The binder covers a patch of the DUF7678 domain-containing protein from Selenomonas where a helix presents several leucines, bordered by glutamates and other polar side chains from the same helix and the neighbouring loops. The binder itself is a helical miniprotein of 72 residues. Nothing here is measured in a laboratory: every structure and every outcome comes from a computer prediction.

Target sequence: MYTHGTIQIENETFTYDAKHFDEPSEYGIEGGRISKLGIRKGREVVLNYDRGWVIEPETEGAQLALLAICQKLN

Starting binder sequence: MSIEEEFVKEVKKMLRENAGKISKEARKLIEKYAEKTAERIAKADPKEAKKERESFIRMLRKFFELTALTLQ

In silico complex, binder last:
Amino acid sequence: MYTHGTIQIENETFTYDAKHFDEPSEYGIEGGRISKLGIRKGREVVLNYDRGWVIEPETEGAQLALLAICQKLN
Amino acid sequence: MSIEEEFVKEVKKMLRENAGKISKEARKLIEKYAEKTAERIAKADPKEAKKERESFIRMLRKFFELTALTLQ
């Protein structure tokens, strides 16, 4: 299943695209249901996971966006 | 106990207090980012260490607030 959305963190807006399943998997983020995730702030990719970390979140805003998306889709 | 160890214990306490509100995956990520933050705290002077700790704790509070609103 694919989900596209936005999340507002204070004055920052992040957009995301996720591939996720109904069941946890070893390929998911922390063994969860999300196997692919891209998070962007404007044109900047701040996170890219594709069955493994490609770009890890470096800022607390990107980390909070990740946490919120994981909480929503797991 | 060191400043960074106190920080990690503070984060783990917050995780225990909110255990029923967060996913297993979110908890693992919080612990991962707390350890990375602890490494920066250990290398930082006292002023920067305080800023790093307060910033991370503030982010966690925001996360738990978002979770609480979803559960309400």

The target's Leu64, Leu66 and Leu67 form the nonpolar centre of the patch, with Glu10, Glu30, Glu56 and Glu60 around it and Gln71 and Asn74 at one end. The binder meets this surface with helices 2 and 3 and the loop leading into helix 2. Each mutant is made from, and compared with, the template, meaning the best design so far. The starting binder is the first template.

## Mutant 1: Lys32Met

Lys32Met, in binder helix 2, is predicted to diminish binding. The lysine forms a salt bridge with target Glu56, whereas methionine only grazes target Glu30. Methionine has similar reach but no charge, so the lost ion pair is the likely cause. The edit is dropped.

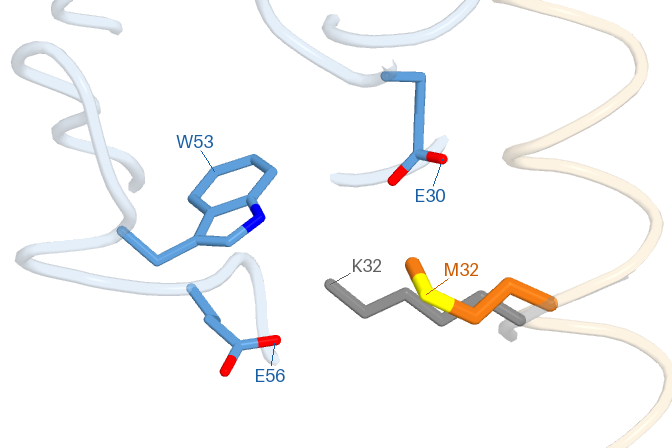
Lys32Met is shown near target Glu30, Trp53 and Glu56, with the old side chain gray, the new one orange and the target's residues blue. The close-ups each come from a single predicted structure, whose polar contacts are dashed; some don't hold up in repeat predictions, and the text doesn't count them.

## Mutant 2: Lys32Gln/Met59Glu

With Lys32Gln/Met59Glu, in helices 2 and 3, predicted affinity decreases sharply. In the template, Lys32 pairs with target Glu56 and Met59 lies against target Glu60 and Leu64. The mutant cannot be placed reliably, so its contacts are unknown. Removing a positive charge and adding a negative one plausibly suits this acidic surface poorly, but the two effects cannot be separated. The template stays.

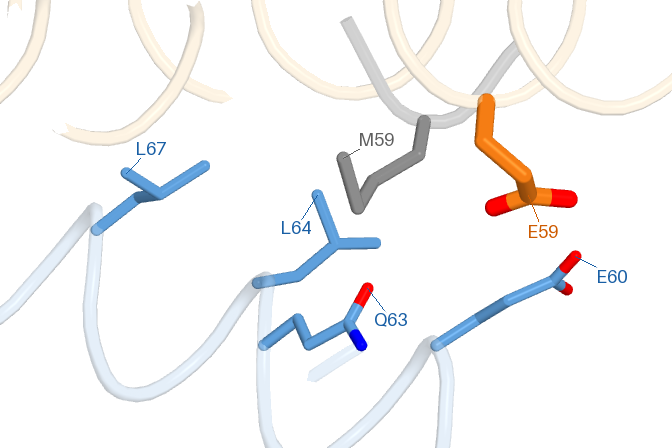
Met59Glu is shown with target Glu60, Gln63, Leu64 and Leu67.

## Mutant 3: Leu29Lys

The helix 2 edit Leu29Lys ranks worse and is discarded. The leucine nestles among target Ile29, Glu30, Leu66 and Leu67. With lysine, the binder sits differently and the new side chain meets target Ile9. Burying a charge against leucines is costly, which may explain the move despite the nearby glutamate.

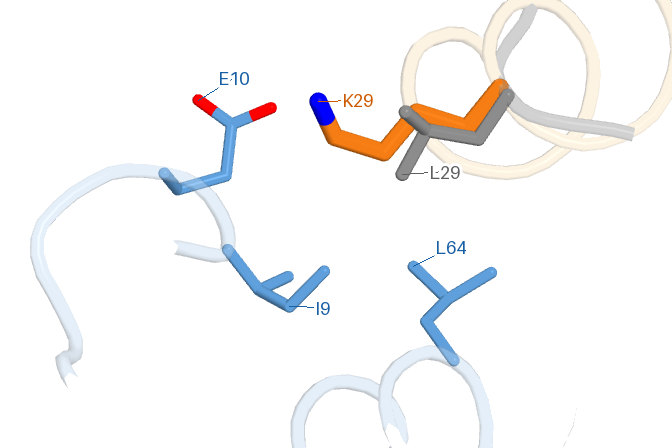
Leu29Lys is shown with target Ile9, Glu10 and Leu64, the old binder being superimposed on the new pose.

## Mutant 4: Ser55Phe

Ser55Phe, in helix 3, is predicted to destabilize the complex greatly. Serine hydrogen-bonds to target Glu60, while phenylalanine can only lean against it. The binder also loses the backbone hydrogen bond from Phe56 to that glutamate, and the contact of Phe63 with target Leu64. A bulky ring here probably keeps helix 3 from seating closely, and serine is retained.

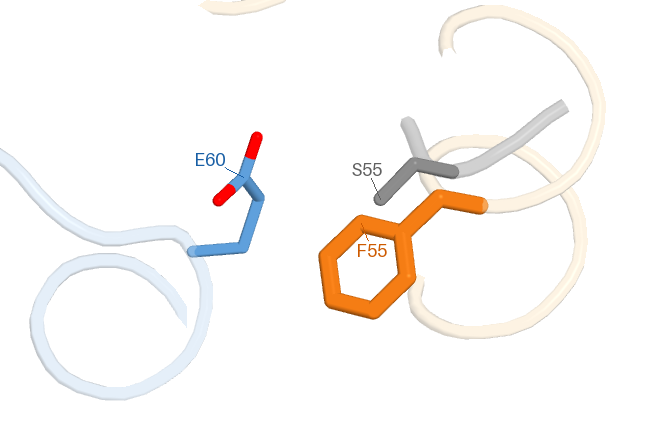
Ser55Phe is shown beside target Glu60.

## Mutant 5: Tyr33Leu

The predicted effect of Tyr33Leu, in helix 2, is negative. Tyrosine spans target Pro57, Gln63 and Leu66, but the shorter leucine rests on target Leu67 instead. Its neighbours adjust: binder Lys32 switches from target Glu56 to Glu30, binder Glu25 leaves target Glu30 and Gly32, and binder Leu29 reaches target Cys70. The ring seems to help position the whole helix. The edit is not kept.

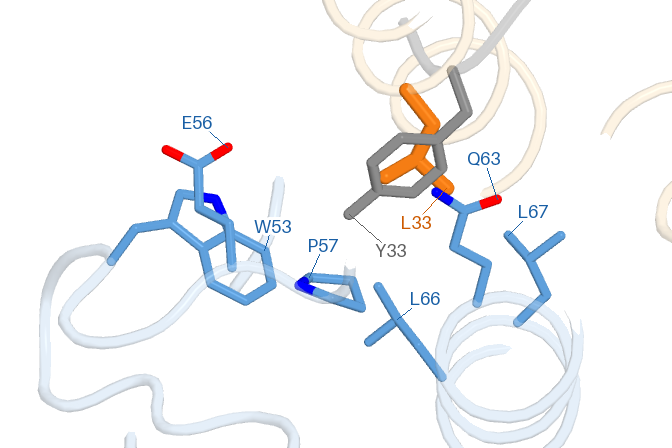
Tyr33Leu is shown with target Pro57, Gln63, Leu66 and Leu67.

## Mutant 6: Leu29Met/Met59Ala

Leu29Met/Met59Ala, with an edit in each contacting helix, ranks far worse. Both original side chains cover the nonpolar centre, Leu29 at target Leu66 and Leu67, and Met59 at target Leu64. No dependable arrangement emerges for the mutant. Reshaping one contact while shortening the other may leave too little fit, though neither edit can be blamed individually. Both are dropped.

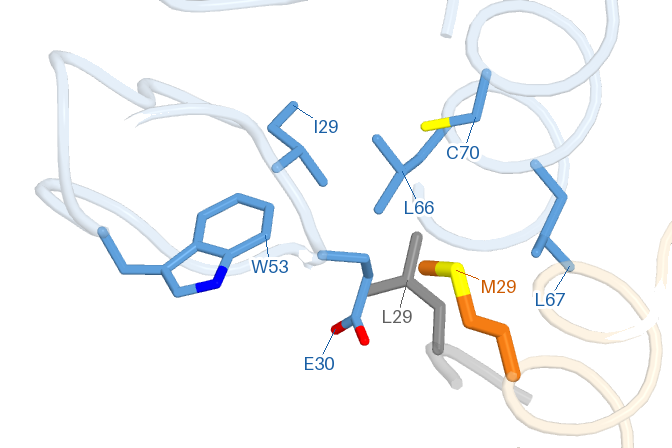
Leu29Met is shown among target Ile29, Glu30, Leu66 and Leu67.

## Mutant 7: Met59His

Predicted affinity decreases with Met59His, in helix 3. Histidine keeps methionine's contacts with target Glu60 and Leu64 and adds a hydrogen bond to Glu60. However, that glutamate loses its bond to the binder's Phe56 backbone and lies close to the like charge of binder Glu52. Among other shifts, binder Arg58 replaces Lys62 as the partner of target Glu10. A flexible, nonpolar chain may fit here better than a rigid polar ring, and methionine stays.

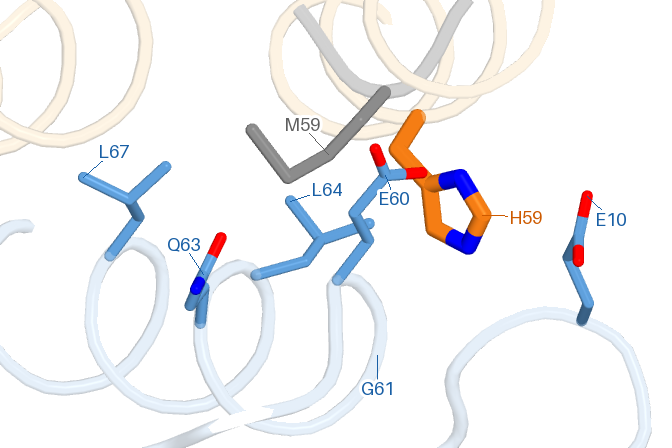
Met59His is shown with target Glu10, Glu60 and Leu64.

## Mutant 8: Phe63Met

Phe63Met, in helix 3, is predicted to diminish binding severely. Phenylalanine covers target Leu64, Leu67 and Gln71, of which methionine keeps only Leu67. Binder Ser23 gains a hydrogen bond to target Gln71, but the Phe56 backbone loses its bond to target Glu60. The broad ring probably matches this surface better than a narrow chain does. The template is unchanged.

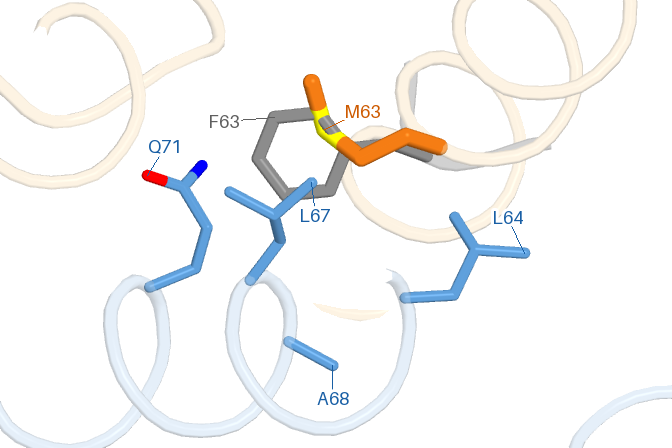
Phe63Met is shown with target Leu64, Leu67, Ala68 and Gln71.

## Mutant 9: Phe63Ala

At the same position, Phe63Ala ranks worse than the template and is set aside. Alanine scarcely reaches target Leu64 and Leu67, while binder Leu71 comes to rest on target Gln71. Lost nonpolar contact is the likely cost. Yet alanine fares less badly than methionine, so size alone does not order these results.

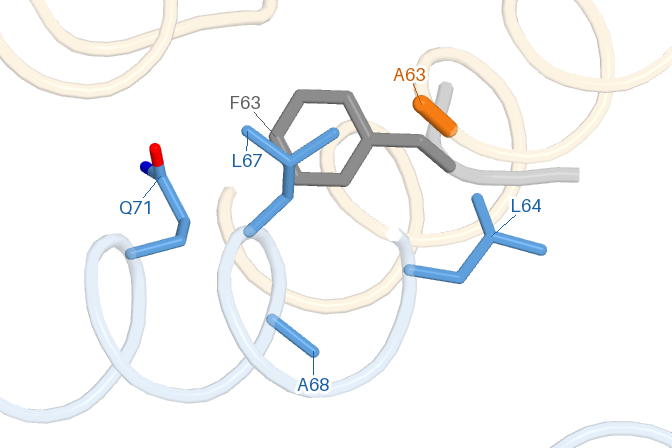
Phe63Ala is shown with target Leu64, Leu67, Ala68 and Gln71.

## Mutant 10: Leu29Ala/Lys32Met

For Leu29Ala/Lys32Met, both in helix 2, the predicted effect is strongly negative. The edits remove a leucine that covers target Leu66 and Leu67 and the charge that pairs with target Glu56, and the mutant's placement is too uncertain to interpret. Since Lys32Met alone is less damaging, trimming Leu29 appears to add to the loss. Neither edit is kept.

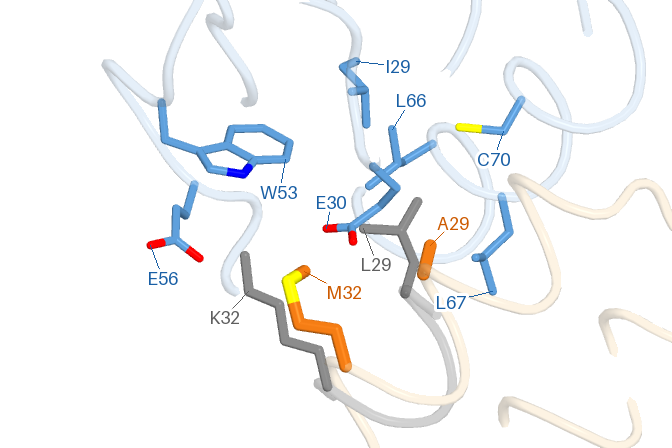
Leu29Ala/Lys32Met is shown with target Ile29, Glu30, Glu56, Leu66 and Leu67.

## Mutant 11: Lys32Ser

Lys32Ser is predicted to destabilize the complex. The salt bridge from helix 2 to target Glu56 disappears, and serine finds no lasting partner. A small polar residue thus falls short just as the long nonpolar methionine does, suggesting that the position needs a positive charge with reach. Lysine remains.

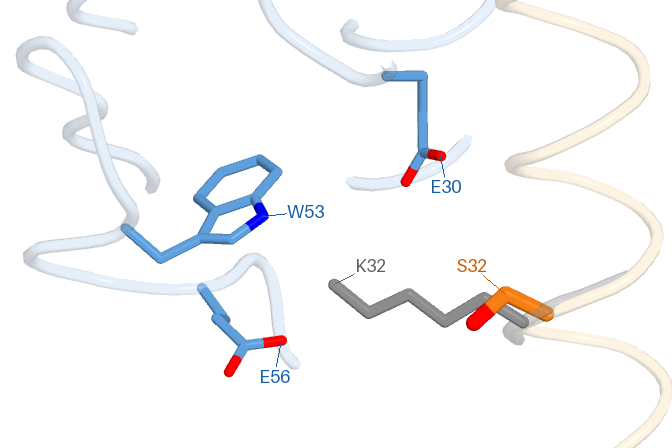
Lys32Ser is shown near target Glu30, Trp53 and Glu56.

## Mutant 12: Glu25Ser/Phe56Ile

Glu25Ser/Phe56Ile, in helices 2 and 3, ranks far worse and is discarded. Glu25 lies against target Glu30, Gly32 and Asn74, whereas serine keeps only Asn74, to which it hydrogen-bonds. Ile56 lacks the backbone bond that Phe56 makes to target Glu60, and binder Tyr33 leaves target Leu66. A side chain can apparently influence a backbone bond, perhaps by altering how its helix sits, but each edit's share of the outcome is unknown.

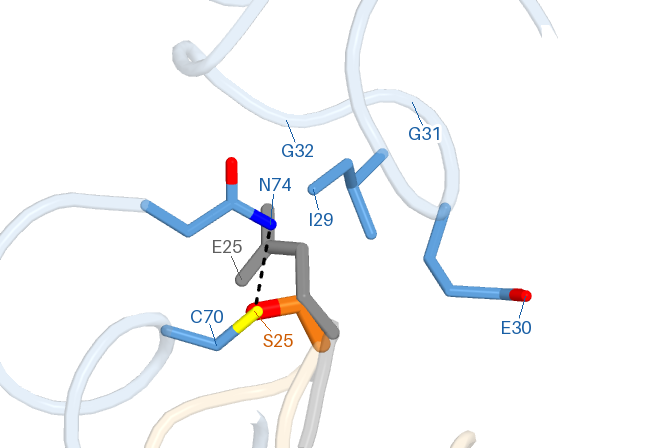
Glu25Ser is shown with target Glu30, Gly32 and Asn74.

## Mutant 13: Tyr33Ala/Leu66Thr

Predicted affinity decreases steeply with Tyr33Ala/Leu66Thr, in binder helices 2 and 3. Alanine gives up tyrosine's contacts with target Pro57, Gln63 and Leu66, and threonine loses a faint contact with target Leu64. Binder Lys32 moves from target Glu56 to Glu30. Target Glu60 loses its hydrogen bonds to binder Ser55 and Phe56 and pairs with binder Lys62. The missing ring is the larger visible change, although the threonine may also contribute. The template stands.

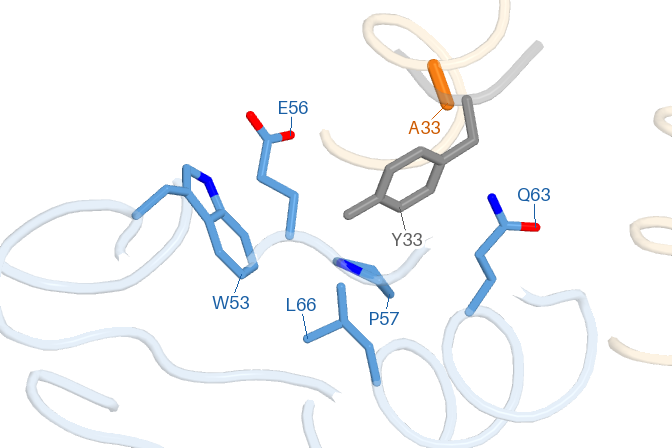
Tyr33Ala is shown with target Glu56, Pro57, Gln63 and Leu66.

## Mutant 14: Phe63Tyr

Phe63Tyr, in helix 3, has a negative predicted effect. Tyrosine still covers target Leu64 and Leu67, and it hydrogen-bonds to target Gln71 where phenylalanine simply rests against it. Binder Arg58 also gains a salt bridge with target Glu10. These contacts do not explain the decline, though partly burying a hydroxyl could carry a cost. Phenylalanine stays.

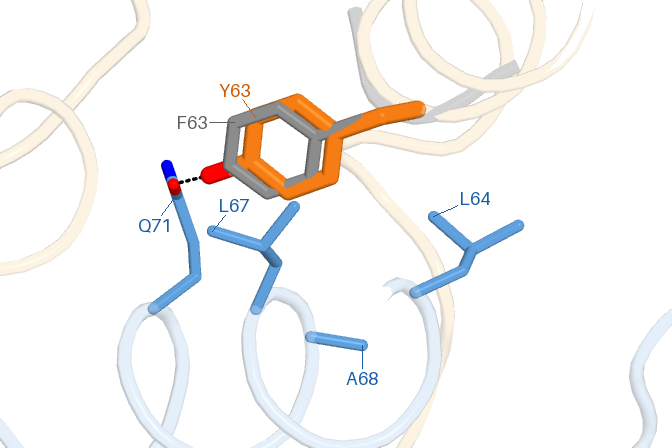
Phe63Tyr is shown with target Leu64, Leu67, Ala68 and Gln71.

## Mutant 15: Lys36Arg/Glu52Ile

Lys36Arg/Glu52Ile, in helices 2 and 3, is predicted to boost binding. Arginine preserves lysine's salt bridge with target Glu56, and isoleucine, like the glutamate before it, only brushes target Glu60. Binder Lys32 gains a second salt bridge, with target Glu30. Arginine's broad charged group may pair more favorably, and removing a negative charge may ease repulsion from the acidic surface, but neither edit is tested alone. This mutant becomes the template.

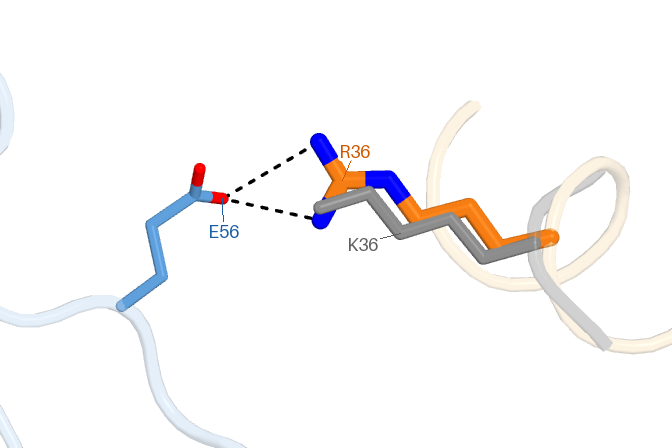
Lys36Arg is shown beside target Glu56.

## Mutant 16: Tyr33Leu

On the new template, Tyr33Leu is predicted to destabilize the complex greatly. Leucine again trades target Pro57, Gln63 and Leu66 for Leu67, and binder Glu25 again leaves target Glu30 and Gly32. This time the binder's Ser23 backbone also loses its bond to target Gln71. New helix 3 contacts, from Arg58 to target Glu60 and from Met59 to target Gln63 and Leu67, apparently fail to compensate. Tyrosine is retained.

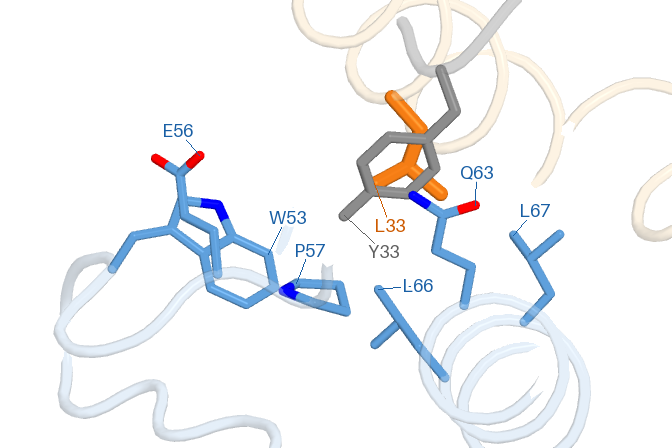
Tyr33Leu is shown among target Glu56, Pro57, Gln63, Leu66 and Leu67.

## Mutant 17: Glu25Asn

Glu25Asn, early in helix 2, ranks worse. Asparagine keeps contact with target Glu30 and Asn74 and hydrogen-bonds to the latter, but no longer reaches target Gly32. The binder's Phe56 backbone bond to target Glu60 is also lost. Glutamate's extra length may be worth more here than the added hydrogen bond. The edit is dropped.

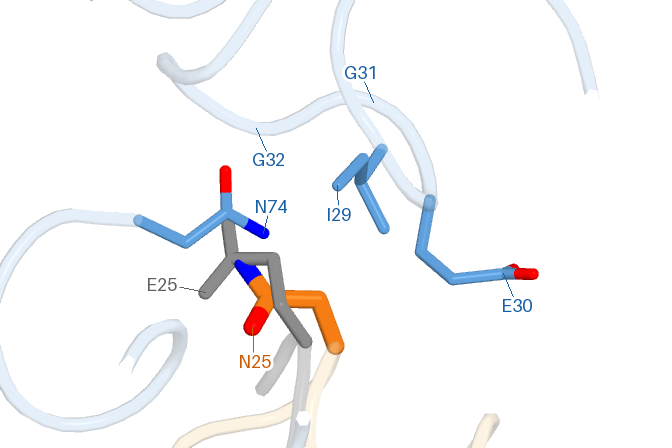
Glu25Asn is shown with target Glu30, Gly32 and Asn74.

## Mutant 18: Ala26Thr

With Ala26Thr, in helix 2, predicted affinity decreases sharply. Alanine lightly touches target Leu67 and Gln71, and threonine forms a hydrogen bond to Gln71. Although binder Arg40 gains a salt bridge with target Glu60, Lys32 loses its bridge to target Glu30, and Glu25 comes away from target Gly32 and Asn74. A branched side chain in this close space may push the helix out of position. Alanine stays.

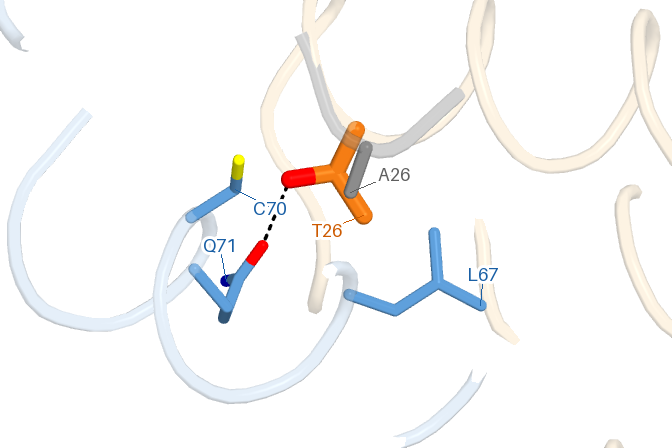
Ala26Thr is shown with target Leu67, Cys70 and Gln71.

## Mutant 19: Ser23Thr

Ser23Thr, in the loop before helix 2, is predicted to stabilize the complex. The backbone hydrogen bond to target Gln71 survives, and threonine now also rests against target Gln71 and Asn74. Its extra methyl group probably fills space at the edge of the interface without disturbing the existing bond. The edit is carried forward.

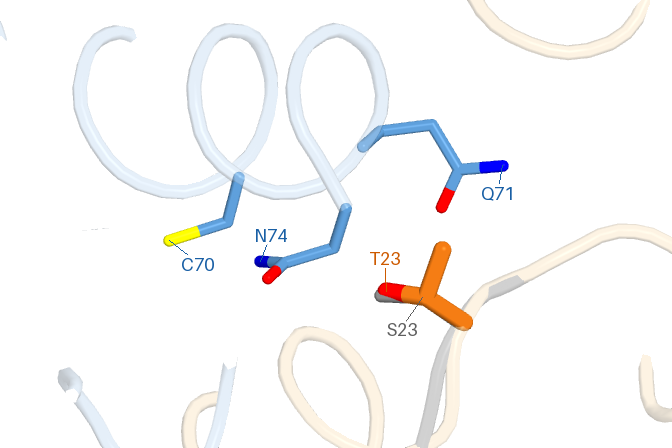
Ser23Thr is shown with target Cys70, Gln71 and Asn74.

## What the target asks of a binder

The best design overall is mutant 19, which carries Ser23Thr/Lys36Arg/Glu52Ile. It ranks better than the starting binder, and its interface is predicted with confidence.

Final binder sequence: MSIEEEFVKEVKKMLRENAGKITKEARKLIEKYAERTAERIAKADPKEAKKIRESFIRMLRKFFELTALTLQ

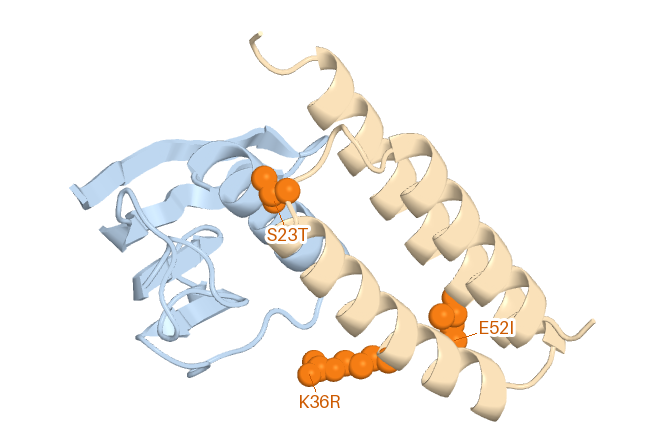
The whole final complex is shown with the target pale blue, the binder pale orange and the side chains of Ser23Thr/Lys36Arg/Glu52Ile as orange spheres.

At the centre, the predictions favor well-fitted, largely nonpolar side chains over the target's three leucines: leucine at binder position 29, tyrosine at 33, methionine at 59 and phenylalanine at 63. Every mutant that alters one of these ranks worse, whether it shrinks the side chain, changes its shape or adds polarity.

Around this centre they favor long, positively charged side chains facing the glutamates. Binder Lys32 pairs with target Glu30 and Glu56, Arg36 with target Glu56, and Lys62, which is never edited, with target Glu10. Arg36 and the uncharged Ile52 are supported only as a pair. Target Glu60 is best met by hydrogen bonds from the binder's small Ser55 and its Phe56 backbone. Near target Gln71 and Asn74, the favored binder residues are threonine at 23, glutamate at 25 and a small alanine at 26.

The predictions argue against removing the charge at binder position 32, placing charge in the nonpolar centre, giving up the rings at 33 and 63, or adding bulk at 26 and 55. They also argue against judging an edit by one new hydrogen bond: Met59His, Phe63Tyr, Glu25Asn and Ala26Thr each make one and still rank worse. The favored mutants preserve the existing contacts and add to them at the rim.